Engineer: The target is a putative Se/S carrier protein-like domain-containing protein from Holophagaceae, possibly just one domain of it.

Its sequence: MLLLATYPSTHAALRAEQRLKAAGFAVDLIPVPRQIRSSCGFCLLVETAGTEGPVRDSGPEGLWTVLDPLPGNPRRRYEPHP

The starting antibody Fv: VH: QVQLVQSGAEVKKPGSSVKVSCKASGGSFDDLIISWVRQAPGQGLEWMGWIVPLTGTTNYAQKFQGRVIITADESSNTAYMELNSLKSEDTAVYYCAKLTPYYDGDSGYYNIHALDIWGQGTMVTVSS VL: DIVLTQTPLSLPVSLGDQASISCRSSQSLEDSDVDIYLHWYLQKPGQSPKLLIYKDSIRFSGVPDRFSGSGSGTDFTLKISRVEAEDLGVYFCSQVDEKLRTTFGAGTKLELK

Modelled complex:
């Protein structure tokens, strides 16, 4: 499962990336997608393989499930993740 | 404001390695992303990769994956680019540059990313 | 991956001429989930590149108003209304993608006839 996590600051996002990588997650630092509101311009894409506790513990201000694009549209879709 | 000062010119033999330094001064190092770009004589600009000095996270251009190692020392505000297995085609000026997010009034975020501050460049000559 | 194609590669001018430089993207910059913008850099002889225009059309601090940028999607243009000697050098278009990777056009050399 691919999650997108937003953070309250650039510093928080970078520290979260460091922590999640050290815990063995595949993590990408990316700009915040235009569909999503965040306190800073960076966010994390995290592949969880069903283990999302460390992502929640990293201090995100928001979480989204990343969905595959619909046929004929190259853009990813995002749904709020409880 | 932030200034980037690079190490001096180097002459290297094929098969050796070079490590270029880039020291940031006049601002915070903690939230920077430092990019490395090279330019062969008479040629264009070629992005090599970046580092987040705070965390050590890197992203390398595919062409340089396996040959480039970008590191940072937060205590000295210095980033480093090491290029291994040098060939004559690696003769170039190597630049560090700051990747900076600018405020975008349309989106409300700092999501306009540009290389706004560049080091002076380091000439690396690879010759037998 | 996005490829930026600049034309012309060499642009000979006389001082006072209007100059126009084109940059074409292999993919629309508007197709990404992330806002991707085109930037322009000027590298004067013997100097580091310097940011000239960002977000397609916004002049960087200290850049004279004779420089203007325009375009969207795949086609972008840099114009100089009246070329001065200090404007000579190589102009690069550039973008930063959704993974924060930078690409550059091959450059356009603005030089005297």
């Amino acid at each position: 499962m691919l999650l997108l996590a937003t953070y309250p600051s650039t510093h928080a996002a970078l520290r979260a990336e460091q922590r999640l990588k050290a815990a063995g997650f595949a993590v990408d630092l990316i700009p915040v997608p235009r569909q999503i509101r965040s306190s800073c311009g960076f966010c994390l894409l995290v592949e969880t393989a069903g283990t999302e506790g460390p992502v929640r513990d990293s201090g995100p201000e928001g979480l989204w499930t990343v969905l595959d694009p619909l046929p004929g549209n190259p853009r990813r879709r995002y749904e709020p993740h409880p | 404001q932030v200034q980037l000062v690079q190490s001096g010119a180097e002459v290297k033999k094929p098969g050796s390695s070079v490590k270029v330094s880039c020291k940031a001064s006049g601002g915070s190092f903690d939230d920077l992303i430092i990019s490395w770009v090279r330019q062969a004589p008479g040629q264009g600009l070629e992005w090599m990769g970046w580092i987040v000095p705070l965390t050590g996270t890197t992203n390398y251009a595919q062409k340089f994956q396996g040959r480039v190692i970008i590191t940072a020392d937060e205590s000295s505000n210095t980033a480093y680019m090491e290029l291994n297995s040098l060939k004559s085609e690696d003769t170039a000026v190597y630049y560090c540059a700051k990747l900076t997010p600018y405020y975008d009034g349309d989106s409300g975020y700092y999501n306009i990313h540009a290389l706004d501050i560049w080091g002076q460049g380091t000439m690396v000559t690879v010759s037998s | 991956d996005i490829v930026l194609t600049q034309t012309p590669l060499s642009l000979p001018v006389s001082l006072g001429d209007q100059a126009s430089i084109s940059c074409r993207s292999s993919q629309s910059l508007e197709d990404s989930d992330v806002d991707i913008y085109l930037h322009w850099y000027l590298q004067k002889p013997g100097q580091s590149p310097k940011l000239l225009i960002y977000k397609d059309s916004i002049r960087f601090s200290g850049v004279p108003d004779r420089f203007s940028g325009s375009g969207s999607g795949t086609d972008f243009t840099l114009k100089i209304s009246r070329v001065e000697a200090e404007d000579l050098g190589v102009y690069f278009c550039s973008q930063v993608d959704e993974k924060l990777r930078t690409t550059f056009g091959a450059g356009t050399k603005l030089e005297l006839k």

Where is the site?

Analyst: Numbering each chain sequentially, it spans the target's helix around Leu14 and Glu17, a strand patch at Pro31 and Phe42, and loops bearing Arg34 and Arg75. All structures and binding effects here are model predictions, so experiments could disagree.

Engineer: Would you expect asparagine in place of light Asp33, in CDR-L1, to help engagement?

Analyst: No, it should hinder it. The aspartate hydrogen-bonds to the target's Tyr78 and the backbones of Arg34 and Arg76, and rests against Arg75. With asparagine, no reliable binding pose emerges. The shapes are similar, so the negative charge probably matters here.

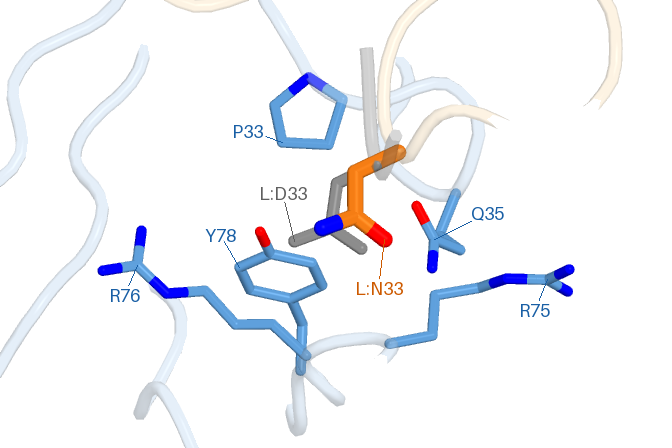
Asparagine (orange) in place of light Asp33 (gray), with target residues including Arg75, Arg76 and Tyr78 in blue. Here and below, any dashes link polar atoms that lie close in one sampled model; the text follows the consensus of the predictions, so the two can differ.

Engineer: Is leucine in place of heavy Ala114, in CDR-H3, tolerated without loss of affinity?

Analyst: Yes, and predicted affinity even improves, making this the incumbent. Neither residue keeps steady contact with the target, so contacts don't explain it. Leucine may support the loop from within.

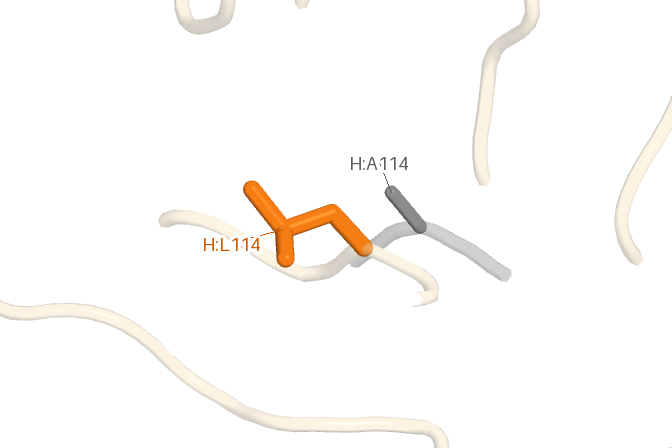
Leucine in place of heavy Ala114, with no target residue close enough to show.

Engineer: What does alanine in place of heavy Pro101, also in CDR-H3, do to binding?

Analyst: It greatly strengthens predicted binding and joins the incumbent. Both residues lie against the target's Gly41 and Phe42. With the same partners, one possibility is that removing proline's ring lets the loop settle more comfortably.

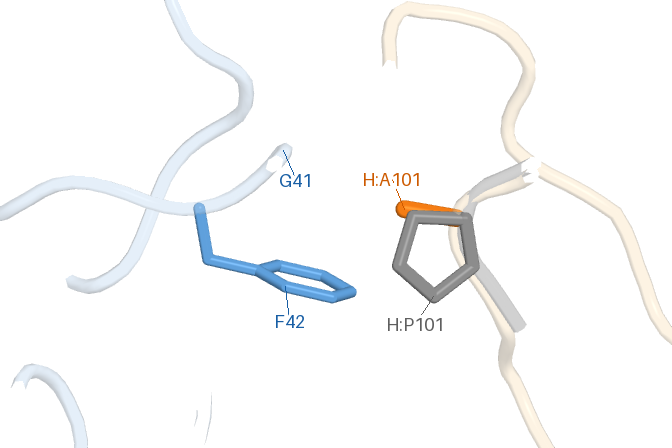
Alanine in place of heavy Pro101, beside the target's Gly41 and Phe42.

Engineer: Is binding preserved, improved or reduced with arginine in place of heavy Tyr110, in CDR-H3?

Analyst: Preserved, in the prediction, and the incumbent stays. Tyrosine leans on the target's Cys40, while arginine only grazes Ser39 through Gly41. Some heavy-chain contacts with the target's helix also shift. The aromatic ring seems dispensable.

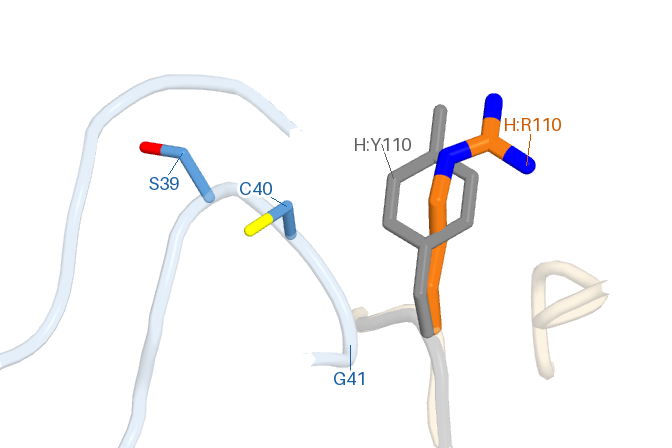
Arginine in place of heavy Tyr110, near the target's Ser39, Cys40 and Gly41.

Engineer: With proline in place of heavy Thr57, in CDR-H2, is binding tightened or loosened?

Analyst: Loosened, by the look of the model, so the change is dropped. Threonine hydrogen-bonds to the target's Glu17 and Lys21. Proline still touches Glu17 but has no hydroxyl or backbone NH to offer, which plausibly explains the loss.

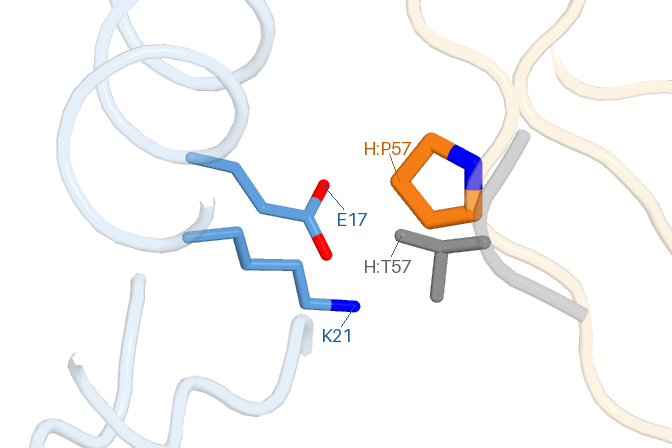
Proline in place of heavy Thr57, by the target's Glu17 and Lys21.

Engineer: Does tyrosine in place of both heavy Leu99, in CDR-H3, and light Asp35, in CDR-L1, impair binding?

Analyst: Yes, predicted binding is impaired, and neither is kept. Heavy 99 loses its faint contact with the target's Phe42, while light 35 trades a salt bridge with Arg34 for packing against it. This trial cannot assign the blame to either.

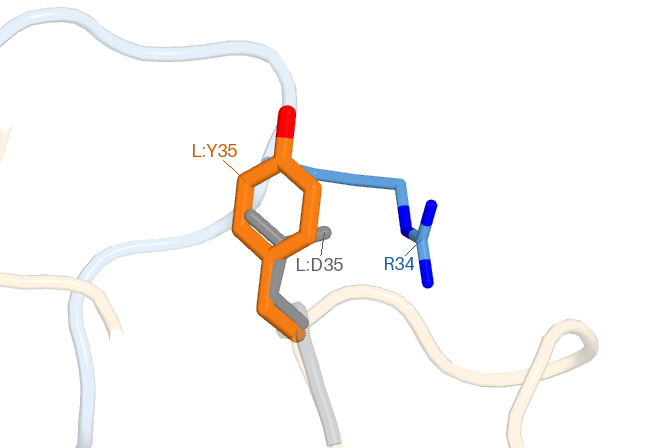
Tyrosine in place of light Asp35, beside the target's Arg34.

Engineer: Would you expect tyrosine in place of light Glu98, in CDR-L3, to help?

Analyst: No, it should hinder engagement, so the incumbent stands. Both residues merely brush the target's Ile30 and Pro31. Several heavy-chain contacts with the helix disappear as others form, suggesting a shifted fit, but the local contacts give no explanation.

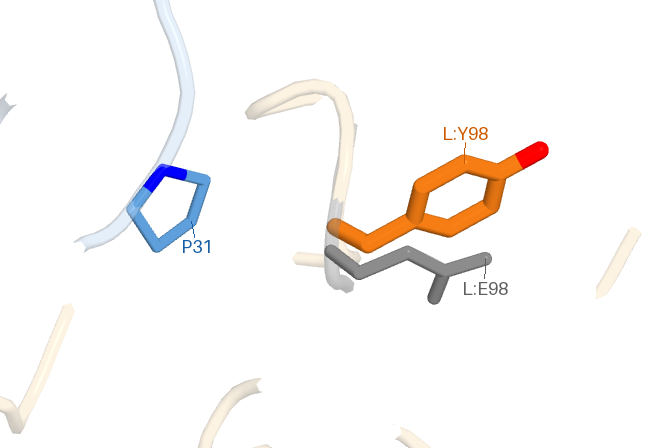
Tyrosine in place of light Glu98, near the target's Pro31.

Engineer: Are serine in place of heavy Thr55, in CDR-H2, and tryptophan in place of light Asp35 tolerated together?

Analyst: Yes, predicted affinity improves, and both enter the incumbent. Threonine sits against the target's Glu17 and Gln18; serine keeps the Gln18 contact and hydrogen-bonds to Glu17. Tryptophan lies against the target's Arg34, replacing the salt bridge. This trial alone cannot divide the credit.

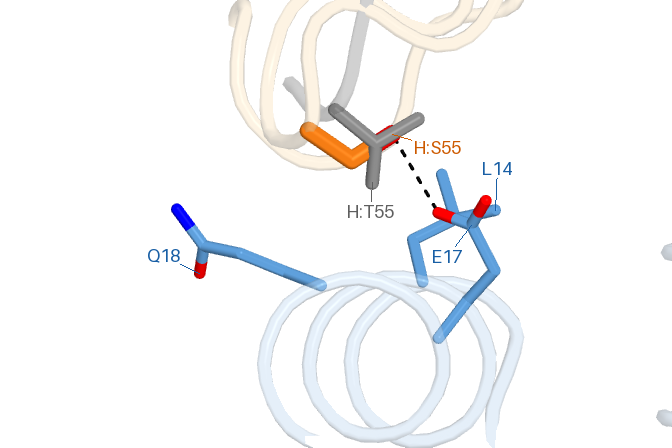
Serine in place of heavy Thr55, with the target's Leu14, Glu17 and Gln18.

Engineer: What does phenylalanine in place of heavy Leu54, in CDR-H2, do?

Analyst: Nothing notable; predicted binding holds steady, and leucine stays. Both cover the target's Leu14, Arg15 and Gln18 and make a backbone hydrogen bond to Gln18. There seems to be room for a ring, but no reward.

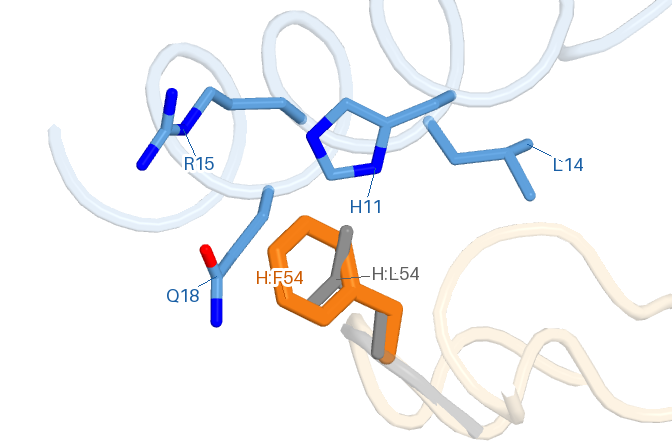
Phenylalanine in place of heavy Leu54, by the target's His11, Leu14, Arg15 and Gln18.

Engineer: Is binding preserved, improved or reduced with isoleucine in place of heavy Leu54?

Analyst: Preserved, as modelled, so leucine stays again. Isoleucine gives up the target's Arg15 but keeps Leu14 and Gln18, including the backbone bond. This position apparently accepts several hydrophobic shapes.

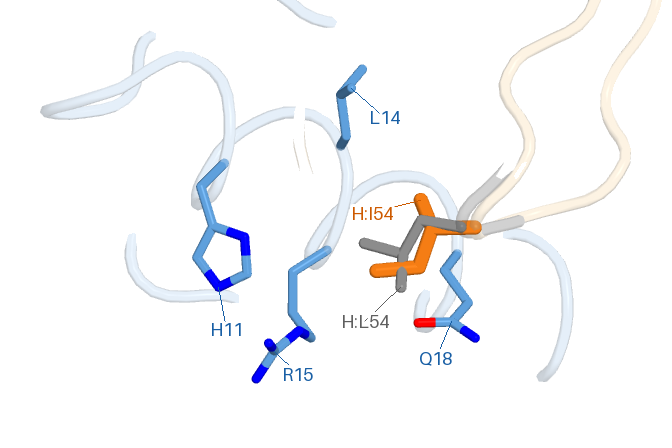
Isoleucine in place of heavy Leu54, by the target's His11, Leu14, Arg15 and Gln18.

Engineer: With asparagine in place of light Ser32, in CDR-L1, is binding tightened or loosened?

Analyst: Seemingly neither in the prediction, and serine remains. Its backbone hydrogen-bonds to the target's Arg34. Asparagine keeps that bond and adds one to Arg75, also through the backbone, without evident benefit.

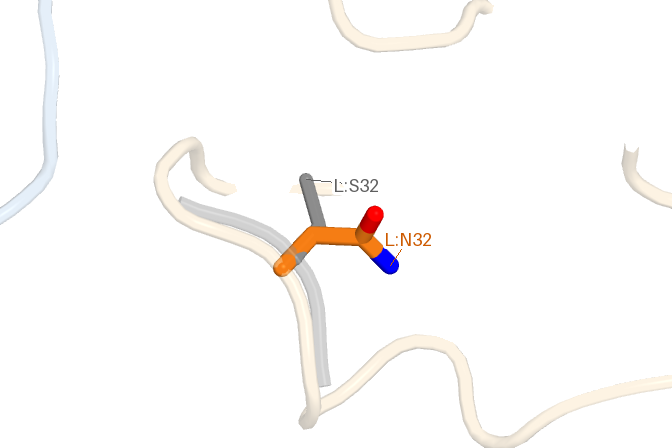
Asparagine in place of light Ser32, with no target residue close enough to show.

Engineer: Does aspartate in place of light Trp35 impair binding?

Analyst: No, predicted binding is left intact, and the incumbent keeps tryptophan. The salt bridge with the target's Arg34 returns and seems worth about as much as the ring's packing. Since this undoes half of the earlier pair at no clear cost, heavy Ser55 probably supplies most of that gain.

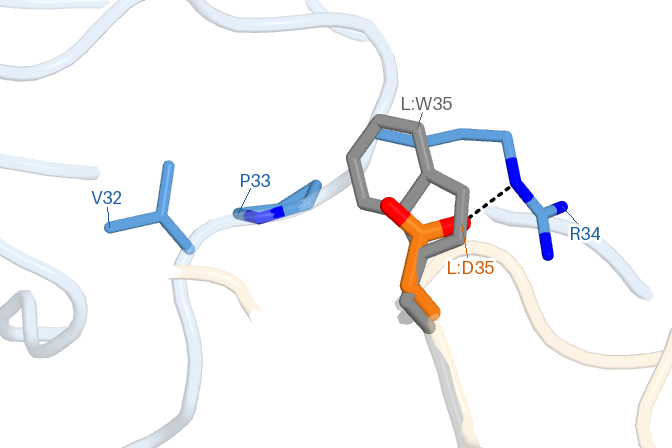
Aspartate in place of light Trp35, near the target's Val32, Pro33 and Arg34.

Engineer: Would you expect leucine in place of heavy His113, in CDR-H3, to help?

Analyst: No, modelled engagement seems unaffected, so histidine stays. Both press against the target's Pro31 and Phe42, but only histidine hydrogen-bonds to the Gly41 backbone. Covering the nonpolar patch may matter more than that bond.

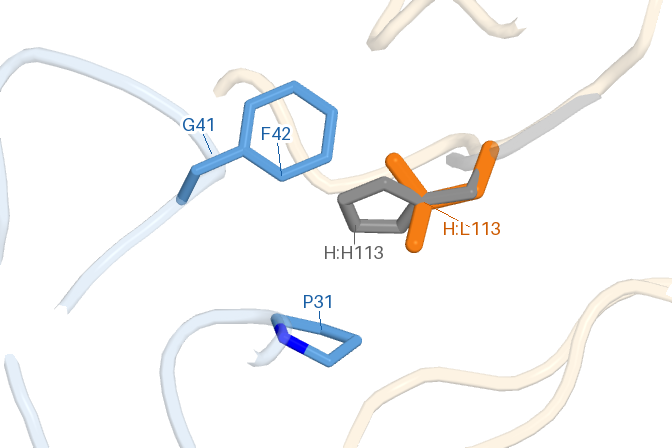
Leucine in place of heavy His113, with the target's Pro31, Gly41 and Phe42.

Engineer: Is aspartate in place of light Ser32 tolerated without loss of affinity?

Analyst: No, predicted affinity falls sharply, and the change is dropped. The backbone bond to the target's Arg34 goes, leaving only glancing contact with Arg34 and Arg75. Light Glu30 also loses its bond to Arg34, and light Val34 leaves the target's Pro31. Since asparagine is tolerated, charge is the likely cause: another acid among light Glu30, Asp31 and Asp33 may distort the loop.

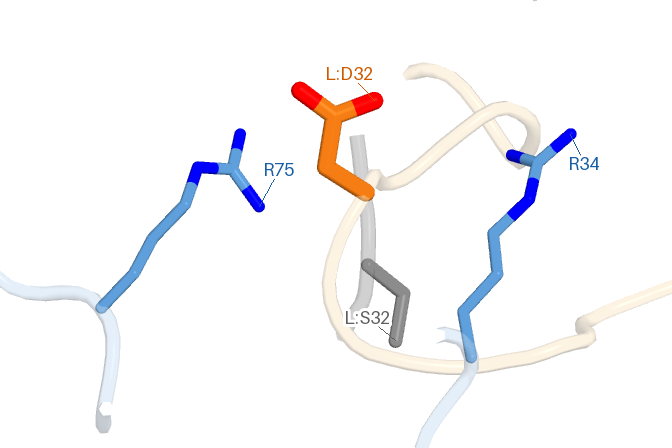
Aspartate in place of light Ser32, with the earlier binder overlaid on the new pose near the target's Arg34 and Arg75.

Engineer: What do leucine in place of heavy Val52, in CDR-H2, and glutamine in place of light Leu100, in CDR-L3, do together?

Analyst: They greatly weaken predicted binding, and both are dropped. The valine contacts the target's Leu14, and the original leucine covers its Leu29, Ile30, Pro31 and Phe42. Afterwards, the binder cannot be placed with confidence. Crowding at heavy 52, polarity at light 100, or both could be responsible.

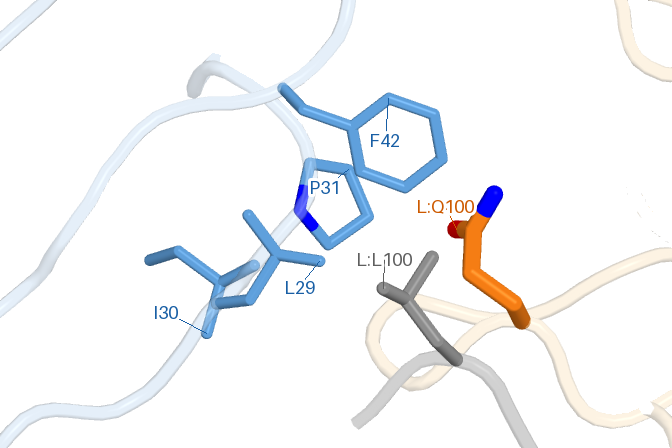
Glutamine in place of light Leu100, with the target's Leu29, Ile30, Pro31 and Phe42.

Engineer: Which design comes out best?

Analyst: The one carrying heavy Ser55, Ala101 and Leu114 with light Trp35. It is predicted to bind far better than the start, with a confidently modelled interface.

Its sequence: VH: QVQLVQSGAEVKKPGSSVKVSCKASGGSFDDLIISWVRQAPGQGLEWMGWIVPLSGTTNYAQKFQGRVIITADESSNTAYMELNSLKSEDTAVYYCAKLTAYYDGDSGYYNIHLLDIWGQGTMVTVSS VL: DIVLTQTPLSLPVSLGDQASISCRSSQSLEDSDVWIYLHWYLQKPGQSPKLLIYKDSIRFSGVPDRFSGSGSGTDFTLKISRVEAEDLGVYFCSQVDEKLRTTFGAGTKLELK

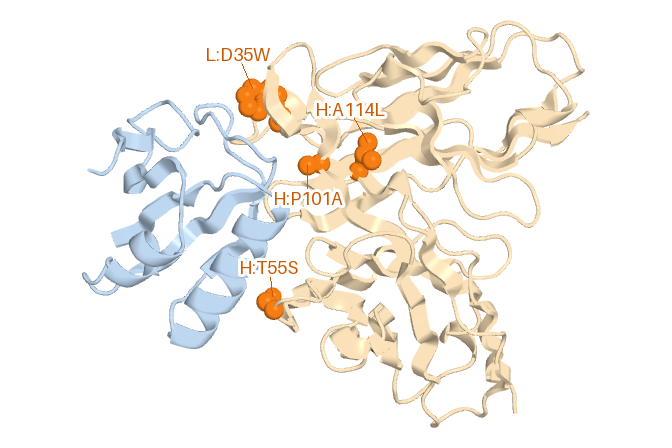
The whole final complex, target pale blue and binder pale orange, with side chains that differ from the start as orange spheres.

Engineer: So what does this target want from a binder?

Analyst: The predictions favor nonpolar cover over the target's Pro31 and Phe42, supplied by light Leu100, alanine at heavy 101, and histidine or leucine at heavy 113, with leucine at heavy 114 helping indirectly. Along the target's helix, they favor hydrophobic residues at heavy 52 and 54 against Leu14, and small hydroxyl side chains at heavy 55 and 57 facing Glu17 and Lys21.

At the target's arginine-bearing loops, they favor aspartate at light 33, a neutral polar residue at light 32, and either tryptophan or aspartate at light 35. They disfavor proline at heavy 57 or 101, tyrosine at light 98, and both unsuccessful paired changes. Charge needs exact placement: avoid removing it at light 33 or adding it at light 32.